# Side-chain swaps in a minibinder against a NusG-like protein

The target is a NusG-like N-terminal domain-containing protein from Mesorhizobium.

Target sequence: MNQRAKINCWYVVQSSVSSERKASDELKRAGYDVFCPVWRKEIRHNRTKKWTTREFPLFCRYMFVRLAAPDRCSELDDVDGVDKVLRVQGVPVPVDDDVIVRIRRAVDSGAFDETREHGYRLHAGDKVRIAEGQFLGLEGLIDAVKDSRKAKVLVSIFGRSVPTTIELENLAKVA

Starting binder sequence: MESRKERRRRIEKSYKKYLKDLKEFFKDLGKPPGHPNKRYFKKEIMKSLKKSGKKAYEELLKQ

Co-folded model of the target and the binder:
Amino acid sequence: MNQRAKINCWYVVQSSVSSERKASDELKRAGYDVFCPVWRKEIRHNRTKKWTTREFPLFCRYMFVRLAAPDRCSELDDVDGVDKVLRVQGVPVPVDDDVIVRIRRAVDSGAFDETREHGYRLHAGDKVRIAEGQFLGLEGLIDAVKDSRKAKVLVSIFGRSVPTTIELENLAKVA
Amino acid sequence: MESRKERRRRIEKSYKKYLKDLKEFFKDLGKPPGHPNKRYFKKEIMKSLKKSGKKAYEELLKQ
């Protein structure tokens, strides 16, 4: 028994397939502190002109639960909609608090949303950093958004602007 | 009663399974439509879980 057991940590819960809301609701109803990050998309119906807002899990099948002590993680396995908690040899593995804080801040600011008030949409002229692939870490300017999934980016390589097409999911807007 | 060598082997096997399970989890995370920055945060979560999992593994070996 080591007295260095961490308290008030965030643990990773995997829900059953397509059961993120069910698992989140059941965990909250049982009194747990749950963080299931979402993003919002506003959709305008062509014929009625009504706006509706849909929420989607930011990470399919995953959410985070804060527990006072790690020995309580076994209770989560029995909650309807919960598949498992990430563990090593039965020991739950926590996520760093700073990662949770950063995700929550981004969600709260609408950084992932596709809404009239908040949008993740990238526009021509936006400065971006590339988050994956052969251009990882390089910066560029959006030249054009080609469709909902791709943009033409003028990537800065050795002081030159090189046009390339990059998936939007691989771009992070620089403030 | 498990020997020290047997205990170490059991814990190592569990840690290898954890790493395999992480790989399966992140395969399931897919790229939901509509957001370019999801990959960045998936990587940050993965980095944290690899670090914390290694720490848990090392602490288990010390017991």

All structures and reported effects are computed predictions, not measurements.

## F25→L and L60→Q

Binder F25, in helix 1, rests against target Q14 and Y62, while binder L60, in helix 2, touches target V91. Together, F25→L and L60→Q make for a binder of about the same predicted strength, so the starting design remains the incumbent. L25 keeps both partners, suggesting that an aromatic ring is dispensable here, and Q60 moves to target Q89.

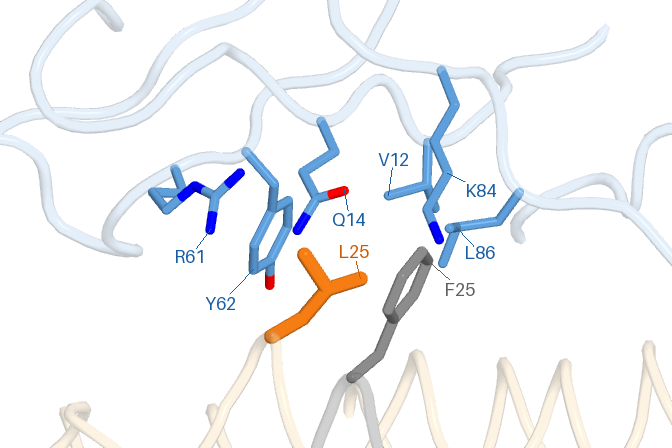
F25→L near target Q14 and Y62, with the old side chain gray, the new one orange and target residues blue. In every panel, a dashed line is a polar contact in that particular model; the text counts only contacts that most of the models share.

## R10→K, S48→H and L49→S

Binder R10 lies against target Q89. In helix 2, S48 hydrogen-bonds to the backbone of target D96, and L49 sits among target V12, L86 and V95. The variant shows reduced predicted binding and is dropped. The pose shifts: K10 only grazes target Q89, H48 turns to target V99, and S49 has no lasting partner. Removing leucine from a hydrophobic patch is a plausible cost, though the swaps are not tested separately.

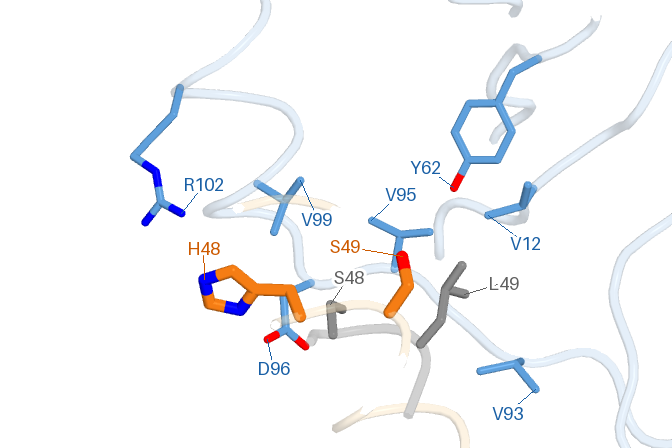
S48→H and L49→S near target V12, V95, D96 and V99.

## P33→K and K38→Y

Binder P33, in the loop between the helices, brushes target W39, and K38 in helix 2 lies on target L58. Bearing both swaps, the binder is predicted to bind more strongly and becomes the incumbent. K33 has no stable contact, but Y38 covers target L58 and F59, a nonpolar surface that probably suits a ring better than lysine. Binder K31 also gains contacts with target W39, the F112 backbone and E114, so the benefit may be partly indirect.

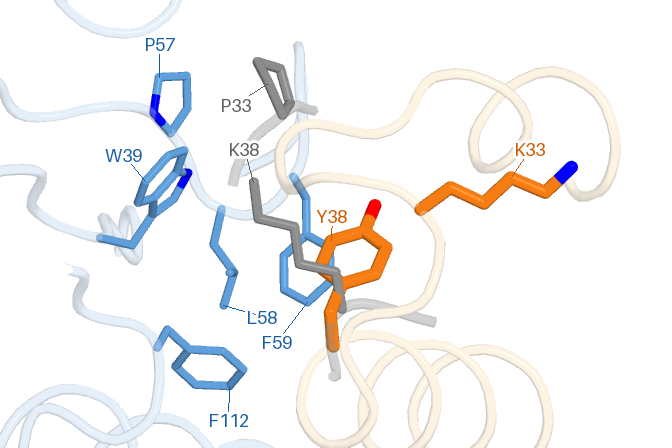
K38→Y and P33→K near target W39, L58 and F59.

## K31→W, L49→Y and K51→N

Binder K31 and K51 form salt bridges with target E114 and D96, respectively, and L49 occupies its hydrophobic patch. These swaps make for a far worse binder in the prediction, and the incumbent stays. No reliable pose emerges, so new contacts cannot be assigned. Losing two charge pairs could contribute, as could crowding by tyrosine at position 49.

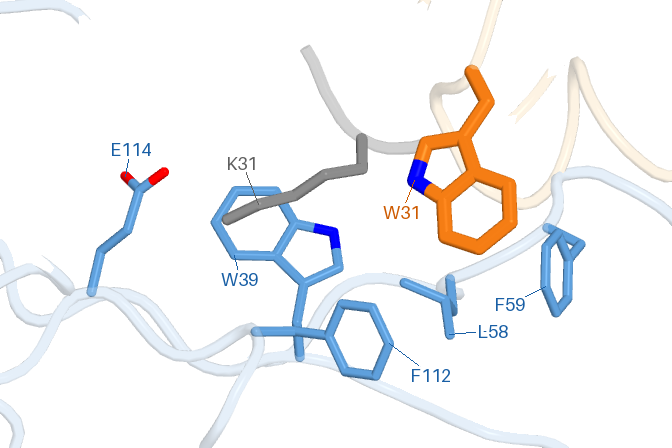
K31→W near target W39, F112 and E114, with the variant laid onto the earlier design's pose.

## Y38→G, F41→W and S48→I

In helix 2, binder Y38 covers target L58 and F59, F41 meets target R102, I103, A106 and F112, and S48 hydrogen-bonds to target D96. The variant shows sharply reduced predicted binding and is discarded. In the shifted pose, G38 merely skims target F112, W41 lacks the A106 contact, and I48 meets target V99 instead of D96. Glycine removes a packing surface and tends to destabilize helices, while isoleucine has no hydroxyl; either may matter.

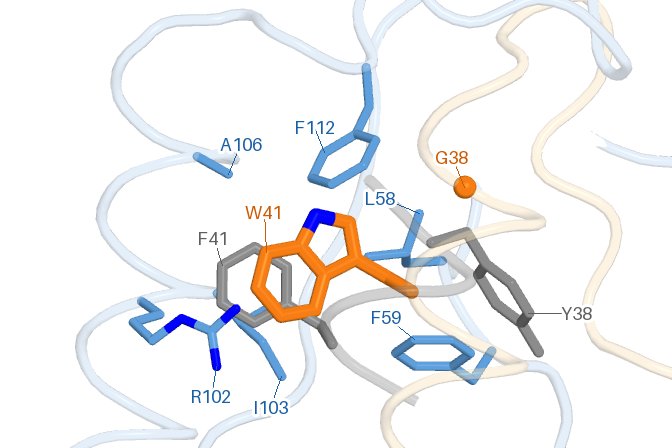
F41→W and Y38→G near target L58, F59, I103 and F112.

## I11→E, K17→E and Y18→R

In helix 1, binder I11 grazes target Q89, K17 sits near the like-charged target K84, and Y18 lies across target L86, V88 and V93. With these swaps, the binder is expected to bind far less strongly, and the incumbent stands. Neither glutamate finds a steady partner, and R18 hardly reaches target V88 and Q89. The pose shifts, and binder R10 and S14 lose contacts with target Q89. A charged side chain is probably a poor cover for the hydrophobic surface beneath position 18.

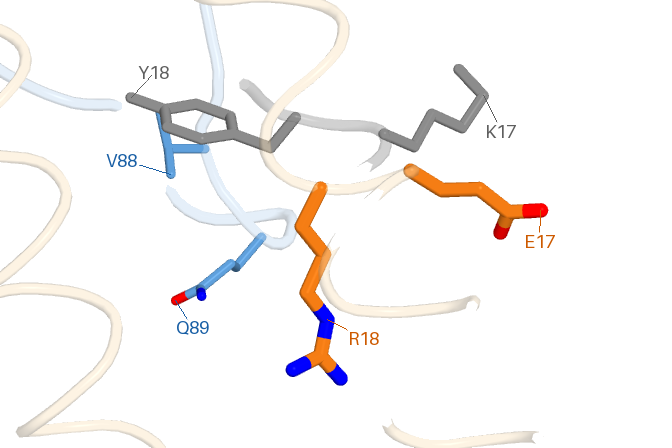
Y18→R and K17→E with target V88 and Q89, the old binder laid onto the new pose.

## L29→N and S52→N

Binder L29, at the end of helix 1, lightly touches target C60, and S52 in helix 2 hydrogen-bonds to the backbone of target P94. The pair makes for a better predicted binder and is carried forward. N29 still only brushes target C60, whereas N52 keeps the P94 bond and adds one to target D96. The longer reach of the amide may explain the gain, although neither swap is isolated.

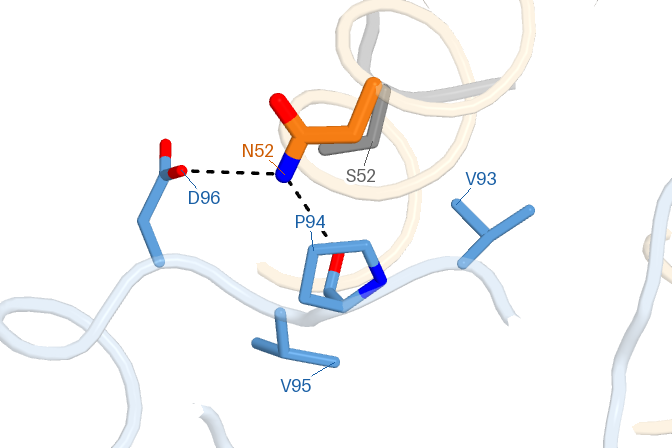
S52→N beside target P94 and D96.

## Y18→W and G30→F

Binder Y18 covers target L86, V88 and V93, and loop residue G30 skims target W39, P57, L58 and C60. The variant shows greatly reduced predicted binding and is set aside. W18 exchanges target L86 for R87, F30 reaches target F59, and binder D21 loses its salt bridge to target K84. The larger ring may displace helix 1, or the loop may need glycine's backbone freedom.

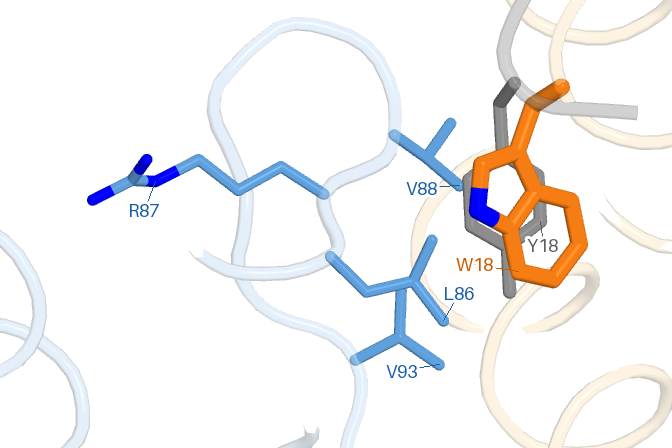
Y18→W among target L86, R87, V88 and V93.

## Y15→W, L49→A and G53→L

Binder Y15 in helix 1 rests on target V88. In helix 2, L49 contacts target V12, L86 and V95, and G53 lies just within reach of target V88 and V93. Bearing these swaps, the binder is modelled as binding much less strongly, so the incumbent is retained. L53 now presses on target V88 and V93, but W15 and A49 make only glancing contacts. As with serine, a short side chain at 49 probably leaves the patch underfilled.

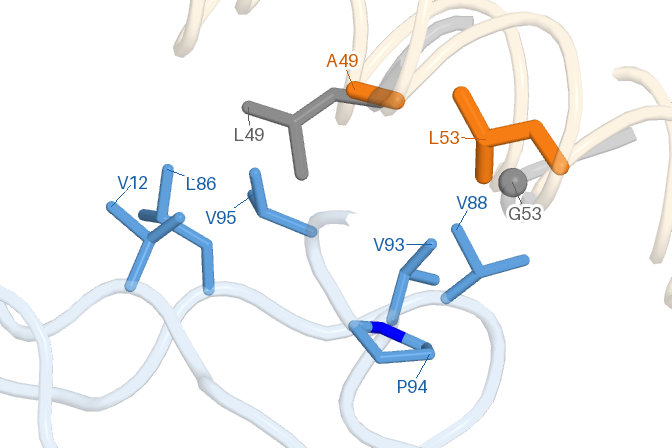
L49→A and G53→L near target V12, L86, V88, V93 and V95.

## N37→S and Y57→I

In helix 2, binder N37 touches target F112 and hydrogen-bonds to the A111 backbone, while Y57 grazes target V88. The swaps make for essentially unchanged predicted binding and are not kept. S37 retains target F112 without the hydrogen bond, and I57 settles against target V88 as binder Y15 leaves it. Small gains and losses may cancel.

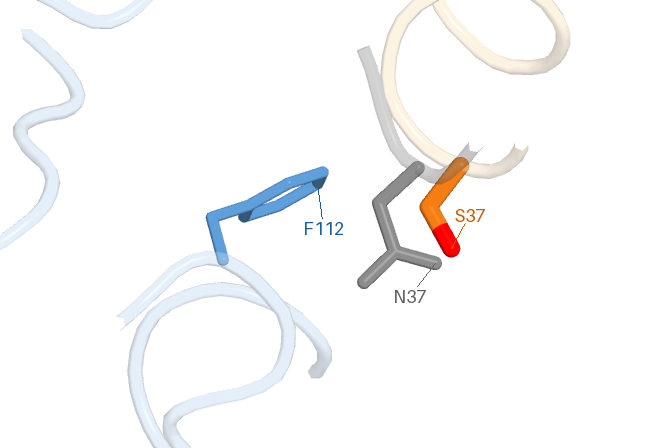
N37→S beside target F112, with the old binder laid onto the new pose.

## Y18→F, P32→R and A56→I

Binder Y18 lies on target L86, V88 and V93, loop residue P32 has no steady partner, and A56 in helix 2 scarcely reaches target V88 and V91. The variant shows improved predicted binding and becomes the incumbent. F18 keeps the tyrosine's contacts and adds target R87, and I56 fills out against target V88, V91 and V93. R32 meets target W39 and L58, bonds to the F112 backbone and pairs with E114, despite nearing the like-charged R121. Fuller nonpolar packing and the new loop contacts could both contribute.

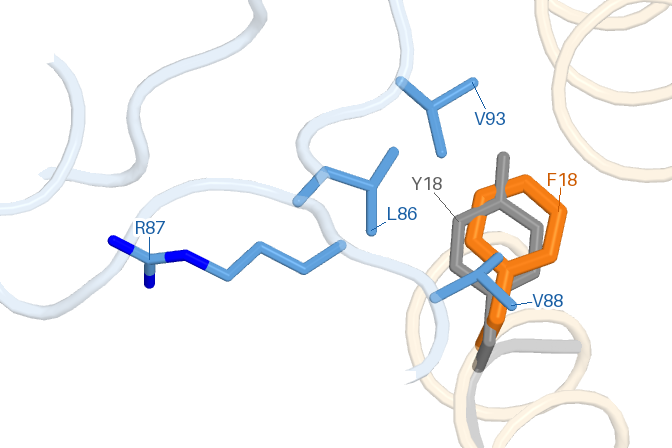
Y18→F among target L86, R87, V88 and V93.

## F18→I, F26→Y and L49→Y

Binder F18 spans target L86, R87, V88 and V93, F26 in helix 1 touches target Y62, and L49 meets target V12, L86, V93 and V95. So altered, the binder is predicted to bind far less strongly, and the variant is rejected. Its placement is too uncertain to yield contacts. Both variants with Y49 end this way, which suggests that tyrosine does not fit, although each carries other swaps.

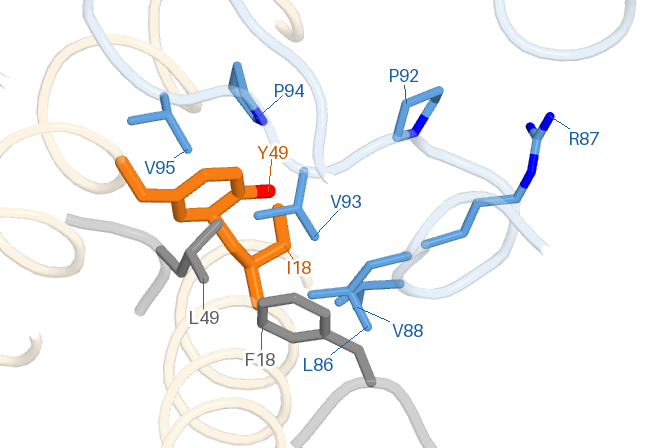
L49→Y and F18→I near target L86, V88, V93 and V95.

## K17→P, E44→N and S48→A

Binder K17 lies near target K84. In helix 2, E44 forms a salt bridge with target R102, and S48 hydrogen-bonds to the side chain and backbone of target D96. These swaps make for a worse predicted binder, leaving the incumbent in place. P17 and N44 have no stable contacts, and A48 only skims target D96 and V99. Losing both polar anchors is a likely cost, and proline may also distort helix 1.

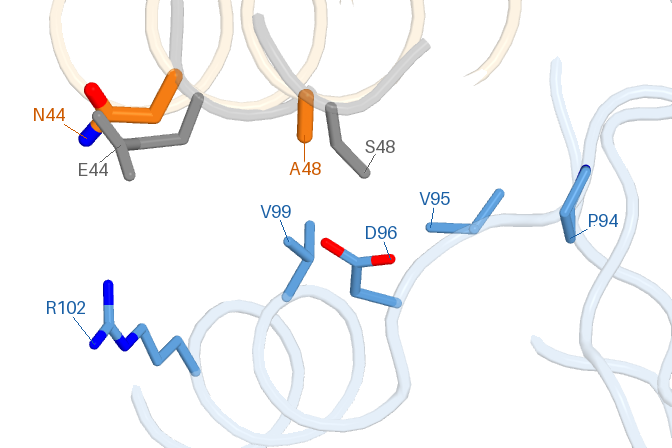
S48→A and E44→N near target D96, V99 and R102.

## D28→L, K31→N and K42→V

Binder D28, late in helix 1, has no lasting contact, loop residue K31 touches target W39, and K42 in helix 2 brushes target F59. The variant shows improved predicted binding and takes over as incumbent. L28 lies against target R61 and V42 against target F59, while N31 makes no steady contact. Binder E24 gains a hydrogen bond to target Q14, and R32 one to the target P57 backbone. Replacing charges with nonpolar side chains around target F59 and R61 plausibly helps.

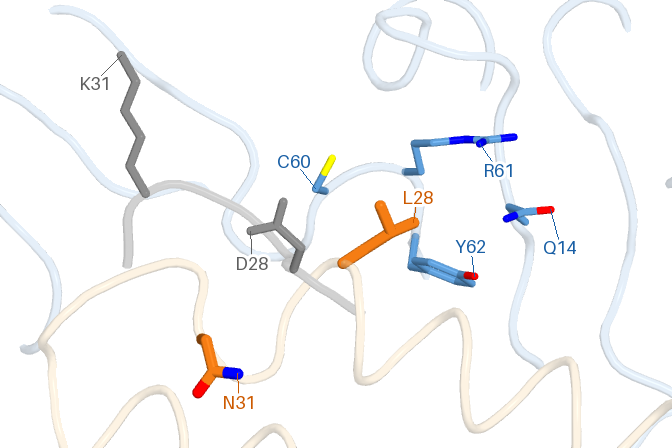
D28→L and K31→N with target C60, R61 and Y62, the old binder laid onto the new pose.

## R9→K and Y15→H

In helix 1, binder R9 has no regular target partner, and Y15 rests on target V88. Bearing both swaps, the binder is expected to bind with about unchanged strength, and the incumbent stays. K9 remains unengaged, and H15 keeps target V88, for which a smaller ring apparently suffices.

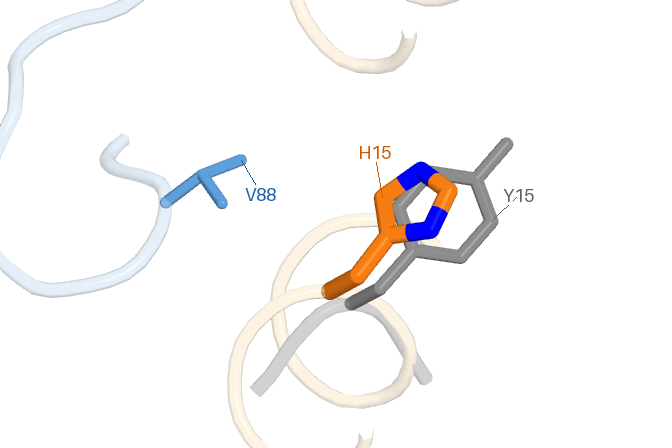
Y15→H beside target V88.

## E12→R and N37→K

Binder E12 in helix 1 makes no steady contact, and N37 now only grazes target F112. The swaps make for a binder of similar predicted strength and are not adopted. R12 stays free of the target, while K37 leans on target F112 without evident benefit. Both positions seem peripheral.

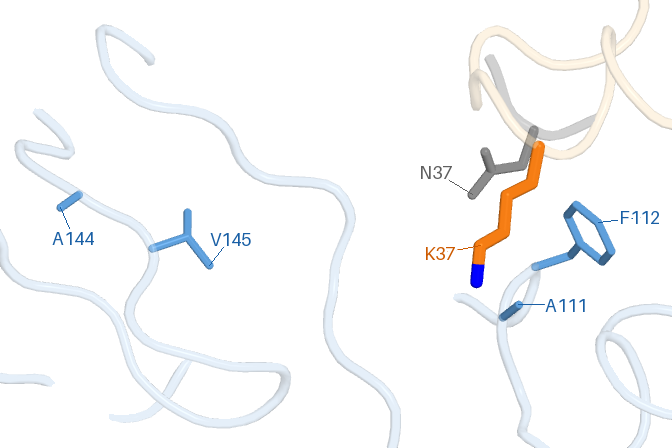
N37→K near target A111 and F112.

## E12→R, Y15→H and R39→Q

Binder E12 and, in helix 2, R39 lack stable contacts in the incumbent, while Y15 touches target V88. The variant shows roughly unchanged predicted binding and is not kept. H15 again holds target V88, and R12 and Q39 remain unengaged. Although binder R39 pairs with target E132 and E169 in the starting design, its charge appears dispensable at this stage.

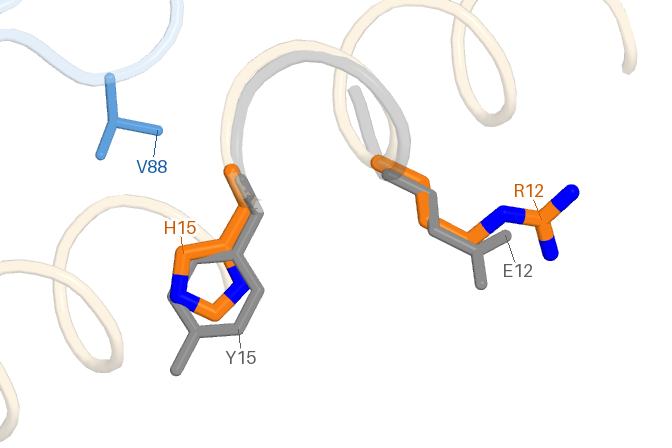
Y15→H and E12→R with target V88.

## E24→F, L28→V and N29→M

In helix 1, binder E24 hydrogen-bonds to target Q14, L28 touches target R61, and N29 now lies on target F59 and C60, bonding to the C60 backbone. With these swaps, the binder is predicted to bind less strongly, and the incumbent holds. F24 meets target Y62, V28 meets target C60 and Y62, and M29 only brushes target L58. Binder R32 also loses its bonds to the target P57 and L58 backbone. The added hydrophobic contact probably cannot repay the lost hydrogen bonds.

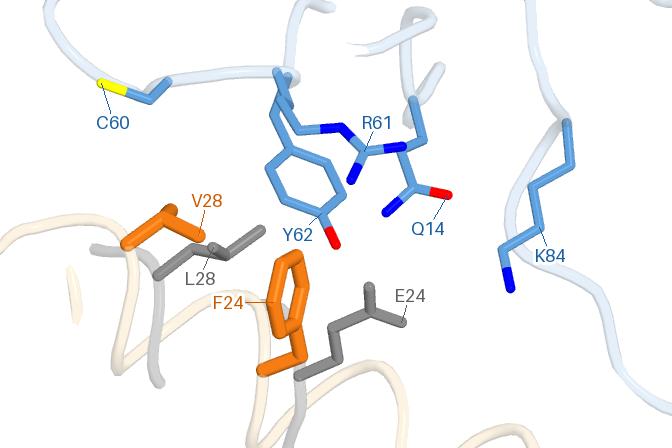
E24→F and L28→V near target Q14, C60, R61 and Y62.

## The best design and what the predictions favor

The best design carries Y18→F, D28→L, L29→N, K31→N, P32→R, P33→K, K38→Y, K42→V, S52→N and A56→I. It has a confidently modelled interface and is predicted to bind far better than the starting design.

Final binder sequence: MESRKERRRRIEKSYKKFLKDLKEFFKLNGNRKGHPNYRYFVKEIMKSLKKNGKKIYEELLKQ

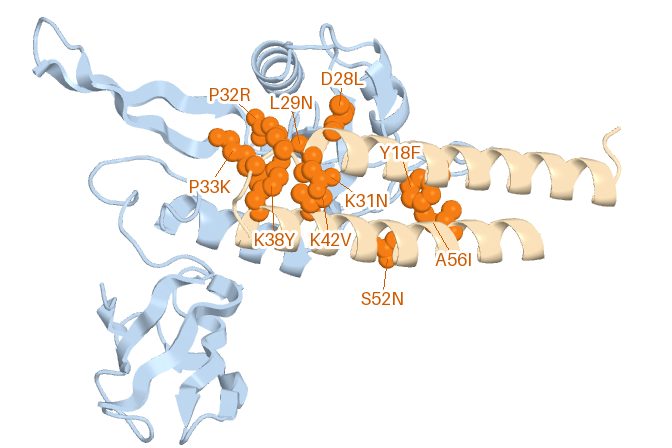
The final complex, with the target pale blue, the binder pale orange and side chains that differ from the start shown as orange spheres.

The predictions favor closely fitted hydrophobic side chains on two target surfaces, although swaps made in groups leave individual contributions inferred. On the first, formed by target V12, V88, V91, V93 and V95, the binder places phenylalanine at 18, leucine at 49 and isoleucine at 56. On the second, spanning target L58, F59, F64, I103 and F112, it places tyrosine at 38, phenylalanine at 41, valine at 42 and isoleucine at 45. Binder L28 adds nonpolar contact with target R61.

Around these surfaces, the predictions favor matched polar partners. Binder S48, K51 and N52 engage target D96, binder Y40 and E44 hold target R102, and binder D21, E24 and K33 meet target K84, Q14 and E114, respectively. Binder S14, N29 and R32 hydrogen-bond to the backbone of target Q89, C60 and P57–L58, respectively. Positions 9, 12, 37 and 39 tolerate the polar swaps tried, and 15 accepts histidine.

The changes to avoid are those recurring in variants with weaker predicted binding: shrinking or enlarging L49, removing the serine at 48, and replacing the six-membered ring at 18 with arginine, tryptophan or isoleucine. Proline or glycine introduced into a helix, and nonpolar replacements for E24 and N29, also look unfavorable, on thinner evidence.